# Shaping a minibinder against a CopG ribbon-helix-helix protein

The target is a ribbon-helix-helix CopG domain-containing protein from Cyanobacteriota, and the sequence shown may be just one domain of it. Its binding site combines an extended loop near the N-terminus, two helical stretches and the C-terminal tail. The binder has 82 residues and three helices.

Target sequence: MAKKETVDKVKLSLEIPVEINERLEQMAKELGSTKSDVLRRALALTEAAHQARKQNKIVGVLNQDMQLEKEFIGI

Starting binder: NNKKKKKLKKRLEKLKKKIERILQNFYSEGIDDDVIFIMILGLIALFAQAEQEEDLEEKEKILDEAERIAKIIEEMMEEAAQ

Predicted structure:
Amino acid sequence: MAKKETVDKVKLSLEIPVEINERLEQMAKELGSTKSDVLRRALALTEAAHQARKQNKIVGVLNQDMQLEKEFIGI
Amino acid sequence: NNKKKKKLKKRLEKLKKKIERILQNFYSEGIDDDVIFIMILGLIALFAQAEQEEDLEEKEKILDEAERIAKIIEEMMEEAAQ
């Protein structure tokens, strides 16, 4: 019996702790989206931050007064 | 070629184990940092992309980037755990 299609859940071969998967599911729920979309968004944000650092910019969080509240060092 | 494909497969397996260790350490050390978590998710996405990529040159590029990001995450986690 050949059943290669029955393992369609092998989209991600990593073993993810249940607690991490629950956080990922919660983020997807809050966005009205999917876990795959949350991962894609995380990658895009990571790549954008990397590009900013390559241009000698800093990456961080600003408060409402446009004051740097936190700098992401090492990104 | 078959040798490069095997070499990249071994790098992927090594990276997979490193990512699983990063996830375990992130949780066991009680790190509560959203930026580190987002970067871990980005690393997971890169790993998935590298796994699926059939062009060996592109696969190698994705894997190079994933390994670099993994090292950065480990350094950030080490500082956060102090």

All structures and binding effects here are computed rather than measured, and they may be mistaken. Every mutation is in the binder. Each mutant is built on and compared with the template, the leading design at that point, and its mutations carry forward only if it becomes the new template.

## The central hydrophobic surface and its edges

Problem: Is the predicted effect of F37E on affinity positive, negative or null?

Solution: Strongly negative. The binder's Phe37, on helix 2, rests against the target's Ile20, Arg23 and Met27, whereas the mutant cannot be placed reliably on the target. Glutamate could in principle pair with Arg23, but that apparently does not replace an aromatic ring covering nonpolar side chains.

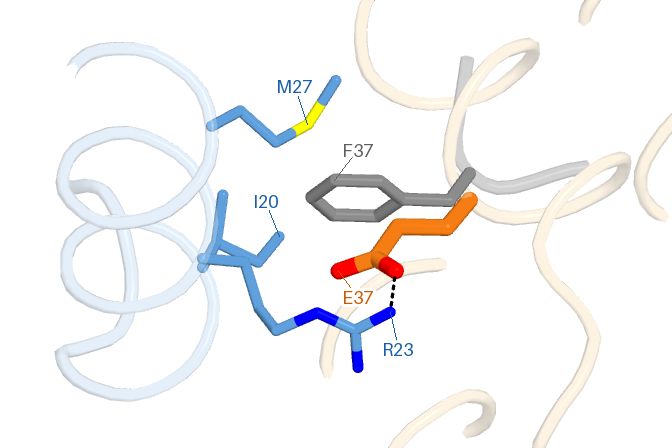
F37E beside the target's Ile20, Arg23 and Met27, with the old side chain gray, the new one orange and target residues blue. Here and below, any dashes link polar atoms that lie close in one sampled model; the text goes by what most predictions agree on, which may be fewer bonds.

Problem: Is E20M/L41M/F47L predicted to improve on the template?

Solution: No, it is a step backward. In the template, Glu20 on helix 1 hydrogen-bonds to the backbone of the target's Glu15. On helix 2, Leu41 nestles among the target's Leu24, Met27, Leu39 and Ala42, and Phe47 meets its Leu14. The mutant's binding mode is uncertain. All three replacements are hydrophobic, so nonpolar character alone seems insufficient, though no single mutation can be blamed.

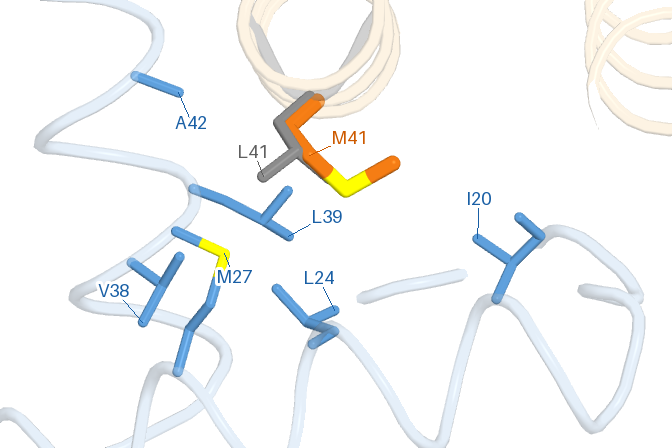
L41M among the target's Ile20, Leu24, Met27, Val38, Leu39 and Ala42.

Problem: Would I regret ordering E51Q, going by predicted binding?

Solution: Not really; binding is expected to stay about the same. The binder's Glu51, on helix 2, hydrogen-bonds to the target's Ser13, which glutamine only grazes. The binder's Ile44 also loses touch with the target's Leu12. Neither the charge nor that hydrogen bond appears essential, but with no gain the template stays.

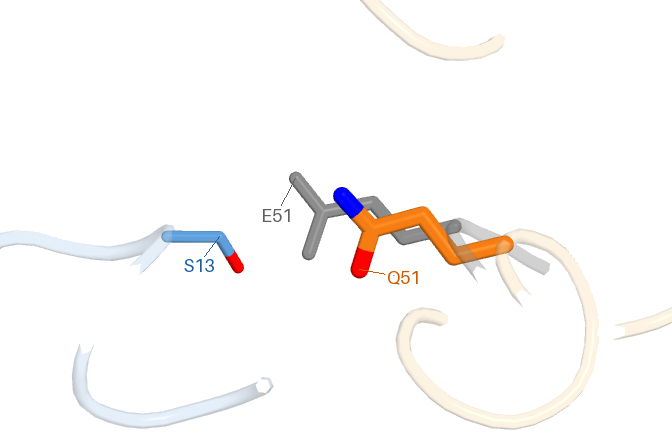
E51Q next to the target's Ser13.

Problem: Does L41Y have a positive, negative or null effect on modelled affinity?

Solution: Negative, by a wide margin. The binder's Leu41 occupies the hollow formed by the target's Leu24, Met27, Leu39 and Ala42, and with tyrosine no dependable complex emerges. A rigid ring tipped with a hydroxyl is probably too large and too polar for this space.

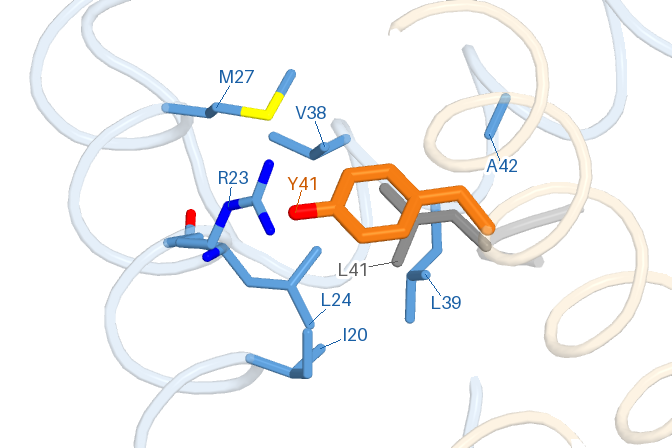
L41Y with the target's Ile20, Arg23, Leu24, Met27, Val38, Leu39 and Ala42.

Problem: Would you kindly tell me whether I44W is a predicted improvement?

Solution: No, it falls behind. The binder's Ile44, on helix 2, bridges Leu12 and Leu14 in the target's loop and Leu39 in one of its helices. The tryptophan mutant has no well-defined position on the target, plausibly because the bulky indole does not fit where loop and helix meet.

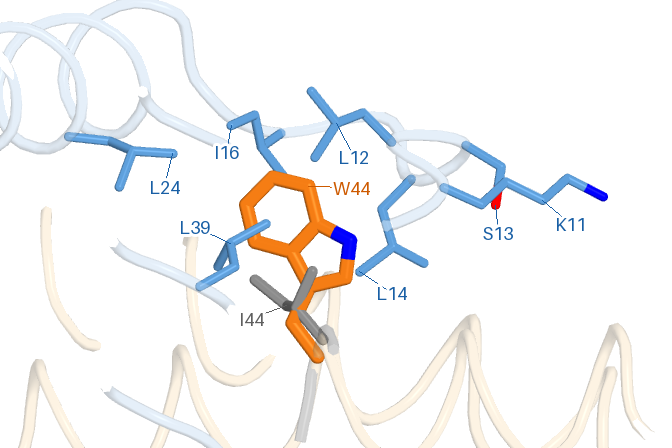
I44W near the target's Leu12, Leu14, Ile16, Leu24 and Leu39.

## Helix 2 against the target's helices and tail

Problem: Is M39Q an order I'd regret, as far as computed binding goes?

Solution: No, predicted binding improves greatly. The binder's Met39 contacts only Ile75 in the target's tail. Glutamine keeps that contact, adds one with the target's Thr46 and hydrogen-bonds to its His50. An amide of similar reach seems well suited to this partly polar patch. M39Q joins the template.

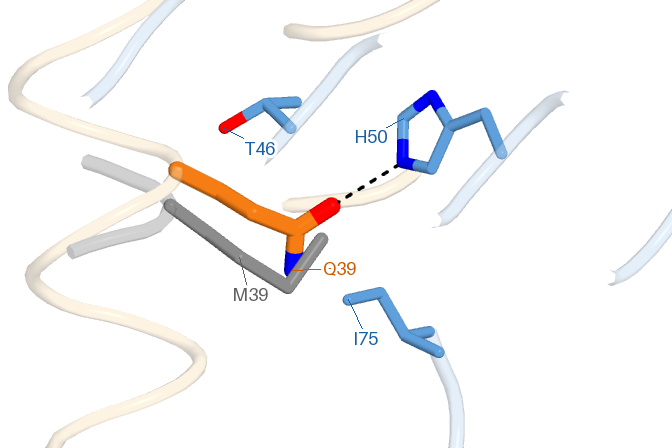
M39Q with the target's Thr46, His50 and Ile75.

Problem: Is the expected effect of L41I/G42D/I69L on affinity positive, negative or null?

Solution: Heavily negative. In the template, Leu41 fills its pocket, Gly42 skims the target's Ala42, Leu43 and Thr46, and Ile69 on helix 3 leans on the target's His50. The mutant finds no convincing fit. Aspartate may force charge into a tight gap, and isoleucine branches differently from leucine, but the three effects cannot be separated.

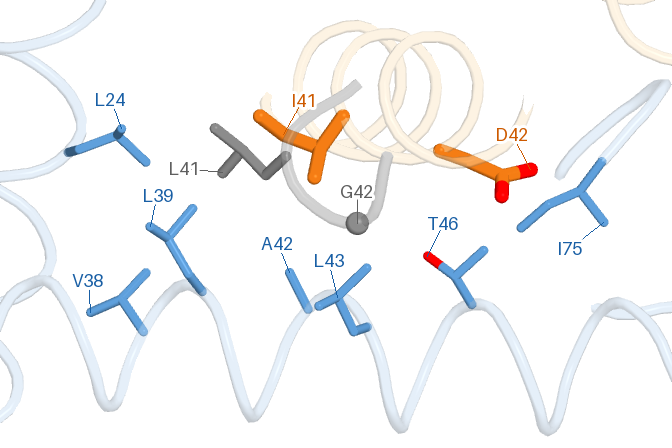
L41I and G42D facing the target's Leu24, Leu39, Ala42, Leu43 and Thr46.

Problem: Does L41S improve on the template in the predictions?

Solution: No, it is a long step backward. Serine replaces the binder leucine that touches the target's Leu24, Met27, Leu39 and Ala42, and the modelled complex becomes unreliable. A small polar group would leave this oily pocket mostly empty. Together with L41Y, this suggests a need for a medium-sized nonpolar side chain.

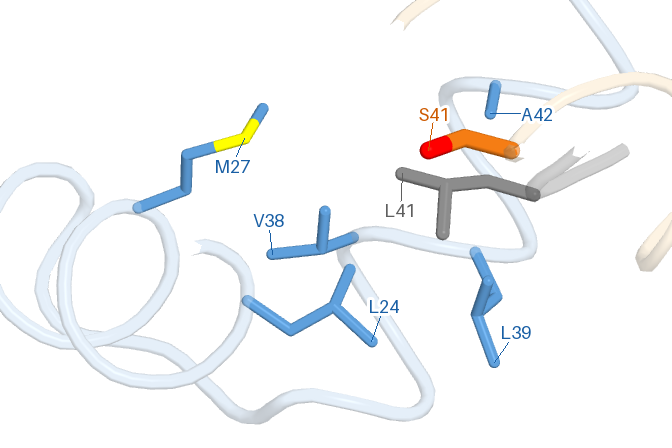
L41S amid the target's Leu24, Met27, Val38, Leu39 and Ala42.

## The target's extended loop and nearby helices

Problem: Would I be sorry to have ordered E20Q, judging by predicted affinity?

Solution: Probably; binding is modelled as worse. The binder's Glu20 lies against the target's Leu14 in the current template, and glutamine does the same. Removing a negative charge near the target's Glu15 might look helpful, yet it does not pay off, and the contacts do not explain the decline.

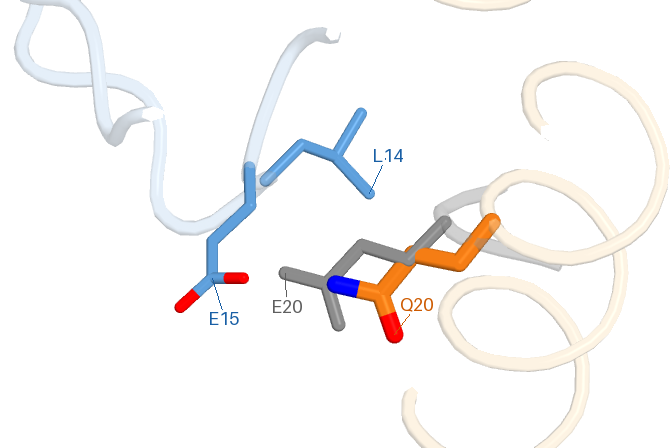
E20Q beside the target's Leu14 and Glu15.

Problem: Is E51N positive, negative or null for computed affinity?

Solution: Positive. The binder's Glu51 hydrogen-bonds to the target's Ser13, while asparagine instead bonds to the backbone of the target's Leu12 and sits against Lys11 and Leu12. The binder's own Leu12, Glu13 and Phe47 also gain contact with the target's Leu12, although a salt bridge from binder Asp34 to target Arg23 disappears. Since glutamine brought no benefit here, the shorter reach probably matters more than the loss of charge. E51N enters the template.

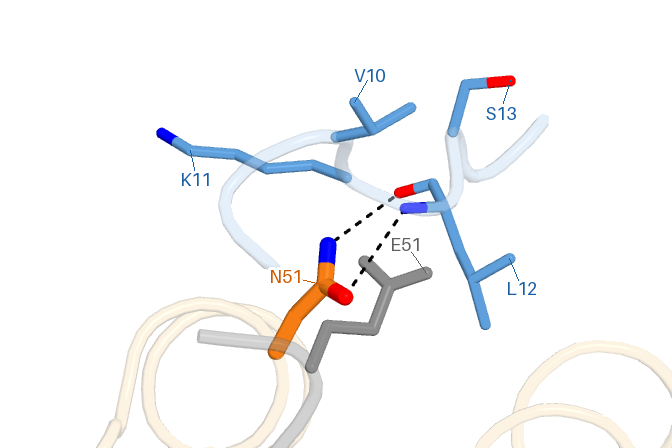
E51N alongside the target's Val10, Lys11, Leu12 and Ser13.

Problem: Is I19V/I38L/I69V expected to be an advance on the template?

Solution: No, it loses ground. On helix 1, Val19 keeps isoleucine's contact with the target's Leu14. On helix 2, Leu38 retains the target's Ala42 and Leu45 and adds Thr46, but on helix 3, Val69 no longer holds the target's His50.

Elsewhere, binder Asp34 gains a salt bridge to target Lys70, while the binder's Glu13, Phe26 and Gln39 lose contact with the target's Leu12, Ile20 and Thr46, respectively. These losses may outweigh the gains, but they cannot be traced to one mutation.

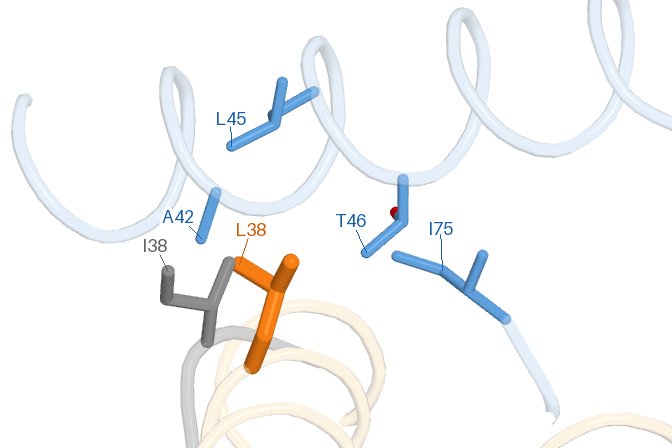
I38L with the target's Ala42, Leu45, Thr46 and Ile75.

Problem: On predicted binding, would I regret ordering L12I/L23E/G42A?

Solution: Probably; binding is expected to get much worse. On the template's helix 1, Leu12 meets the target's Leu12, and Leu23 covers its Ile16, Pro17 and Ile20. Gly42 on helix 2 lies close to the target's Ala42, Leu43 and Thr46. The mutant settles into no trustworthy arrangement. Charge on a nonpolar patch is one possible cause, and crowding by alanine another.

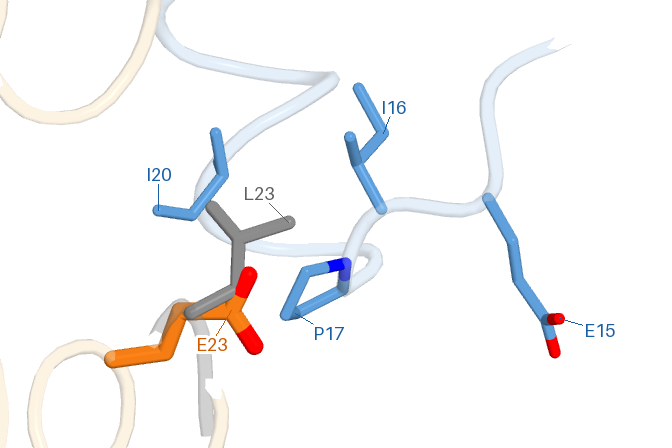
L23E by the target's Glu15, Ile16, Pro17 and Ile20.

Problem: Is the modelled effect of E20K on affinity positive, negative or null?

Solution: Sharply negative. In this template, Glu20 touches the target's Leu14 and hydrogen-bonds to the backbone of its Glu15, despite the like charge. Lysine might be expected to attract Glu15, yet it leaves the binder's placement in doubt. As glutamine also fares worse, the carboxylate may be especially good at accepting that backbone hydrogen bond, which a lysine side chain cannot do.

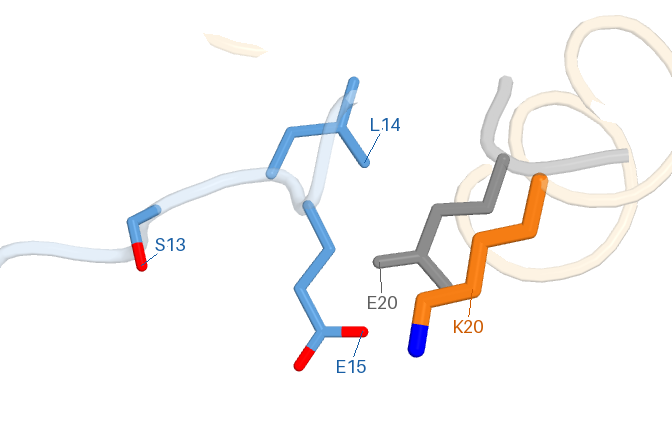
E20K facing the target's Ser13, Leu14 and Glu15.

## Across the helical face

Problem: Could you tell me whether E20I/I38Y/L41I is predicted to beat the template?

Solution: No, it trails far behind. The template's Glu20 bonds to the target's loop, Ile38 rests on the target's Ala42 and Leu45, and Leu41 fills the pocket. No credible binding geometry is found for the mutant. Losing the carboxylate, adding a large ring and reshaping the pocket residue could each contribute.

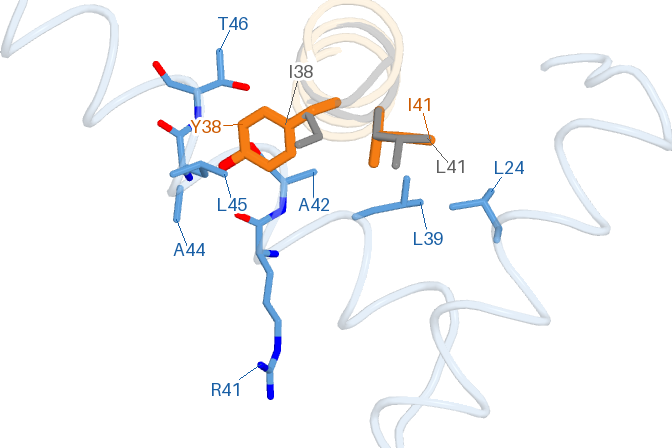
L41I and I38Y, laid onto the template's pose, near the target's Leu24, Leu39, Ala42, Leu45 and Thr46.

Problem: Is I19V/V35I/E65K something I'd regret ordering, given its computed binding?

Solution: No, it is predicted to bind better. The binder's Val19 still touches the target's Leu14. On helix 2, Ile35 keeps valine's contact with the target's Phe72 and extends to Ile75. On helix 3, Glu65 has no lasting partner, whereas Lys65 forms a salt bridge with the target's Glu47.

The binder's Lys16, Ile72 and Met76 also gain contacts with the target's Leu12, His50 and Ile75, respectively, while binder Arg68 loses its hydrogen bond to His50. Better tail coverage and charge pairing are plausible reasons, though no mutation is isolated. All three pass into the template.

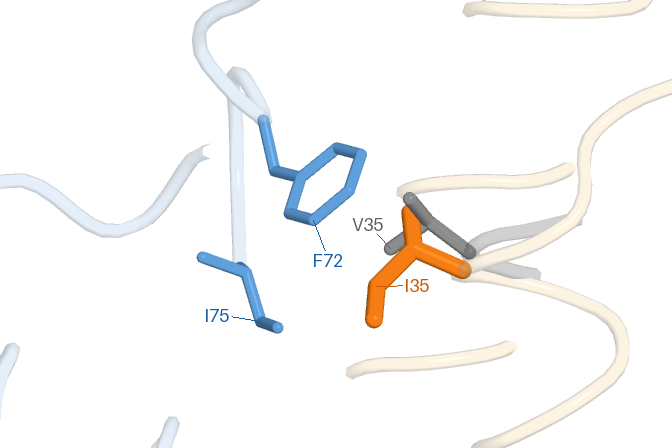
V35I against the target's Phe72 and Ile75.

Problem: Is E13M/L41A/E54K positive, negative or null for predicted affinity?

Solution: Negative, and substantially so. On the binder's helix 1, Met13 keeps glutamate's contact with the target's Leu12. In a binder loop, Glu54 brushes the target's Lys9, while Lys54 has no consistent partner. Ala41 only just reaches the target's Leu24, Leu39 and Ala42, and misses Met27.

The binder's Phe37 also loses the target's Ile20, and both Gln39 and Ile69 lose their interactions with its His50. An underfilled pocket would agree with L41S, but the other mutations may share the blame.

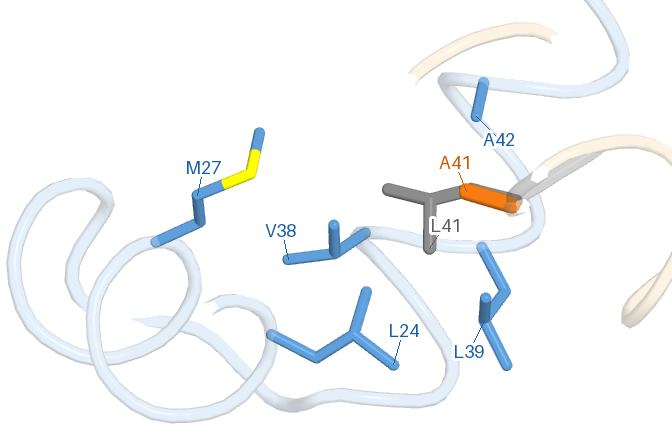
L41A with the target's Leu24, Met27, Val38, Leu39 and Ala42.

## The interface as a whole

The best design overall carries I19V/V35I/M39Q/E51N/E65K. It is predicted to bind far better than the starting design, and its interface is modelled with confidence.

Final binder: NNKKKKKLKKRLEKLKKKVERILQNFYSEGIDDDIIFIQILGLIALFAQANQEEDLEEKEKILDKAERIAKIIEEMMEEAAQ

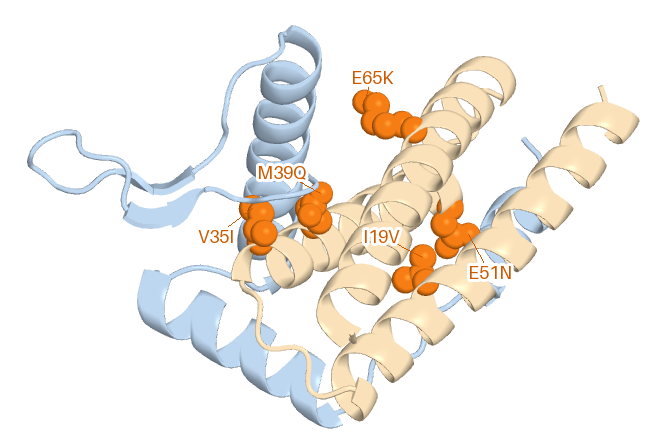
The final complex, with the target pale blue, the binder pale orange and side chains that differ from the start as orange spheres.

The predictions favor a closely fitted hydrophobic center on the binder's helix 2: leucine at 41 in the target's Leu24, Met27, Leu39 and Ala42 pocket, phenylalanine at 37 over its Ile20 and Arg23, and isoleucine at 44 between its Leu14 and Leu39. Around that center they favor specific polar partners: binder Gln39 for the target's His50, and binder Glu20 and Asn51 along the target's loop.

With evidence only from combined mutations, they also support the binder's Ile35 against the tail, Lys65 opposite the target's Glu47, and keeping Leu23, Ile38, Gly42 and Ile69. The changes they disfavor most clearly are a negative charge at binder position 37, a bulky ring at 41 or 44, a small polar residue at 41, and neutralizing or reversing the charge of Glu20.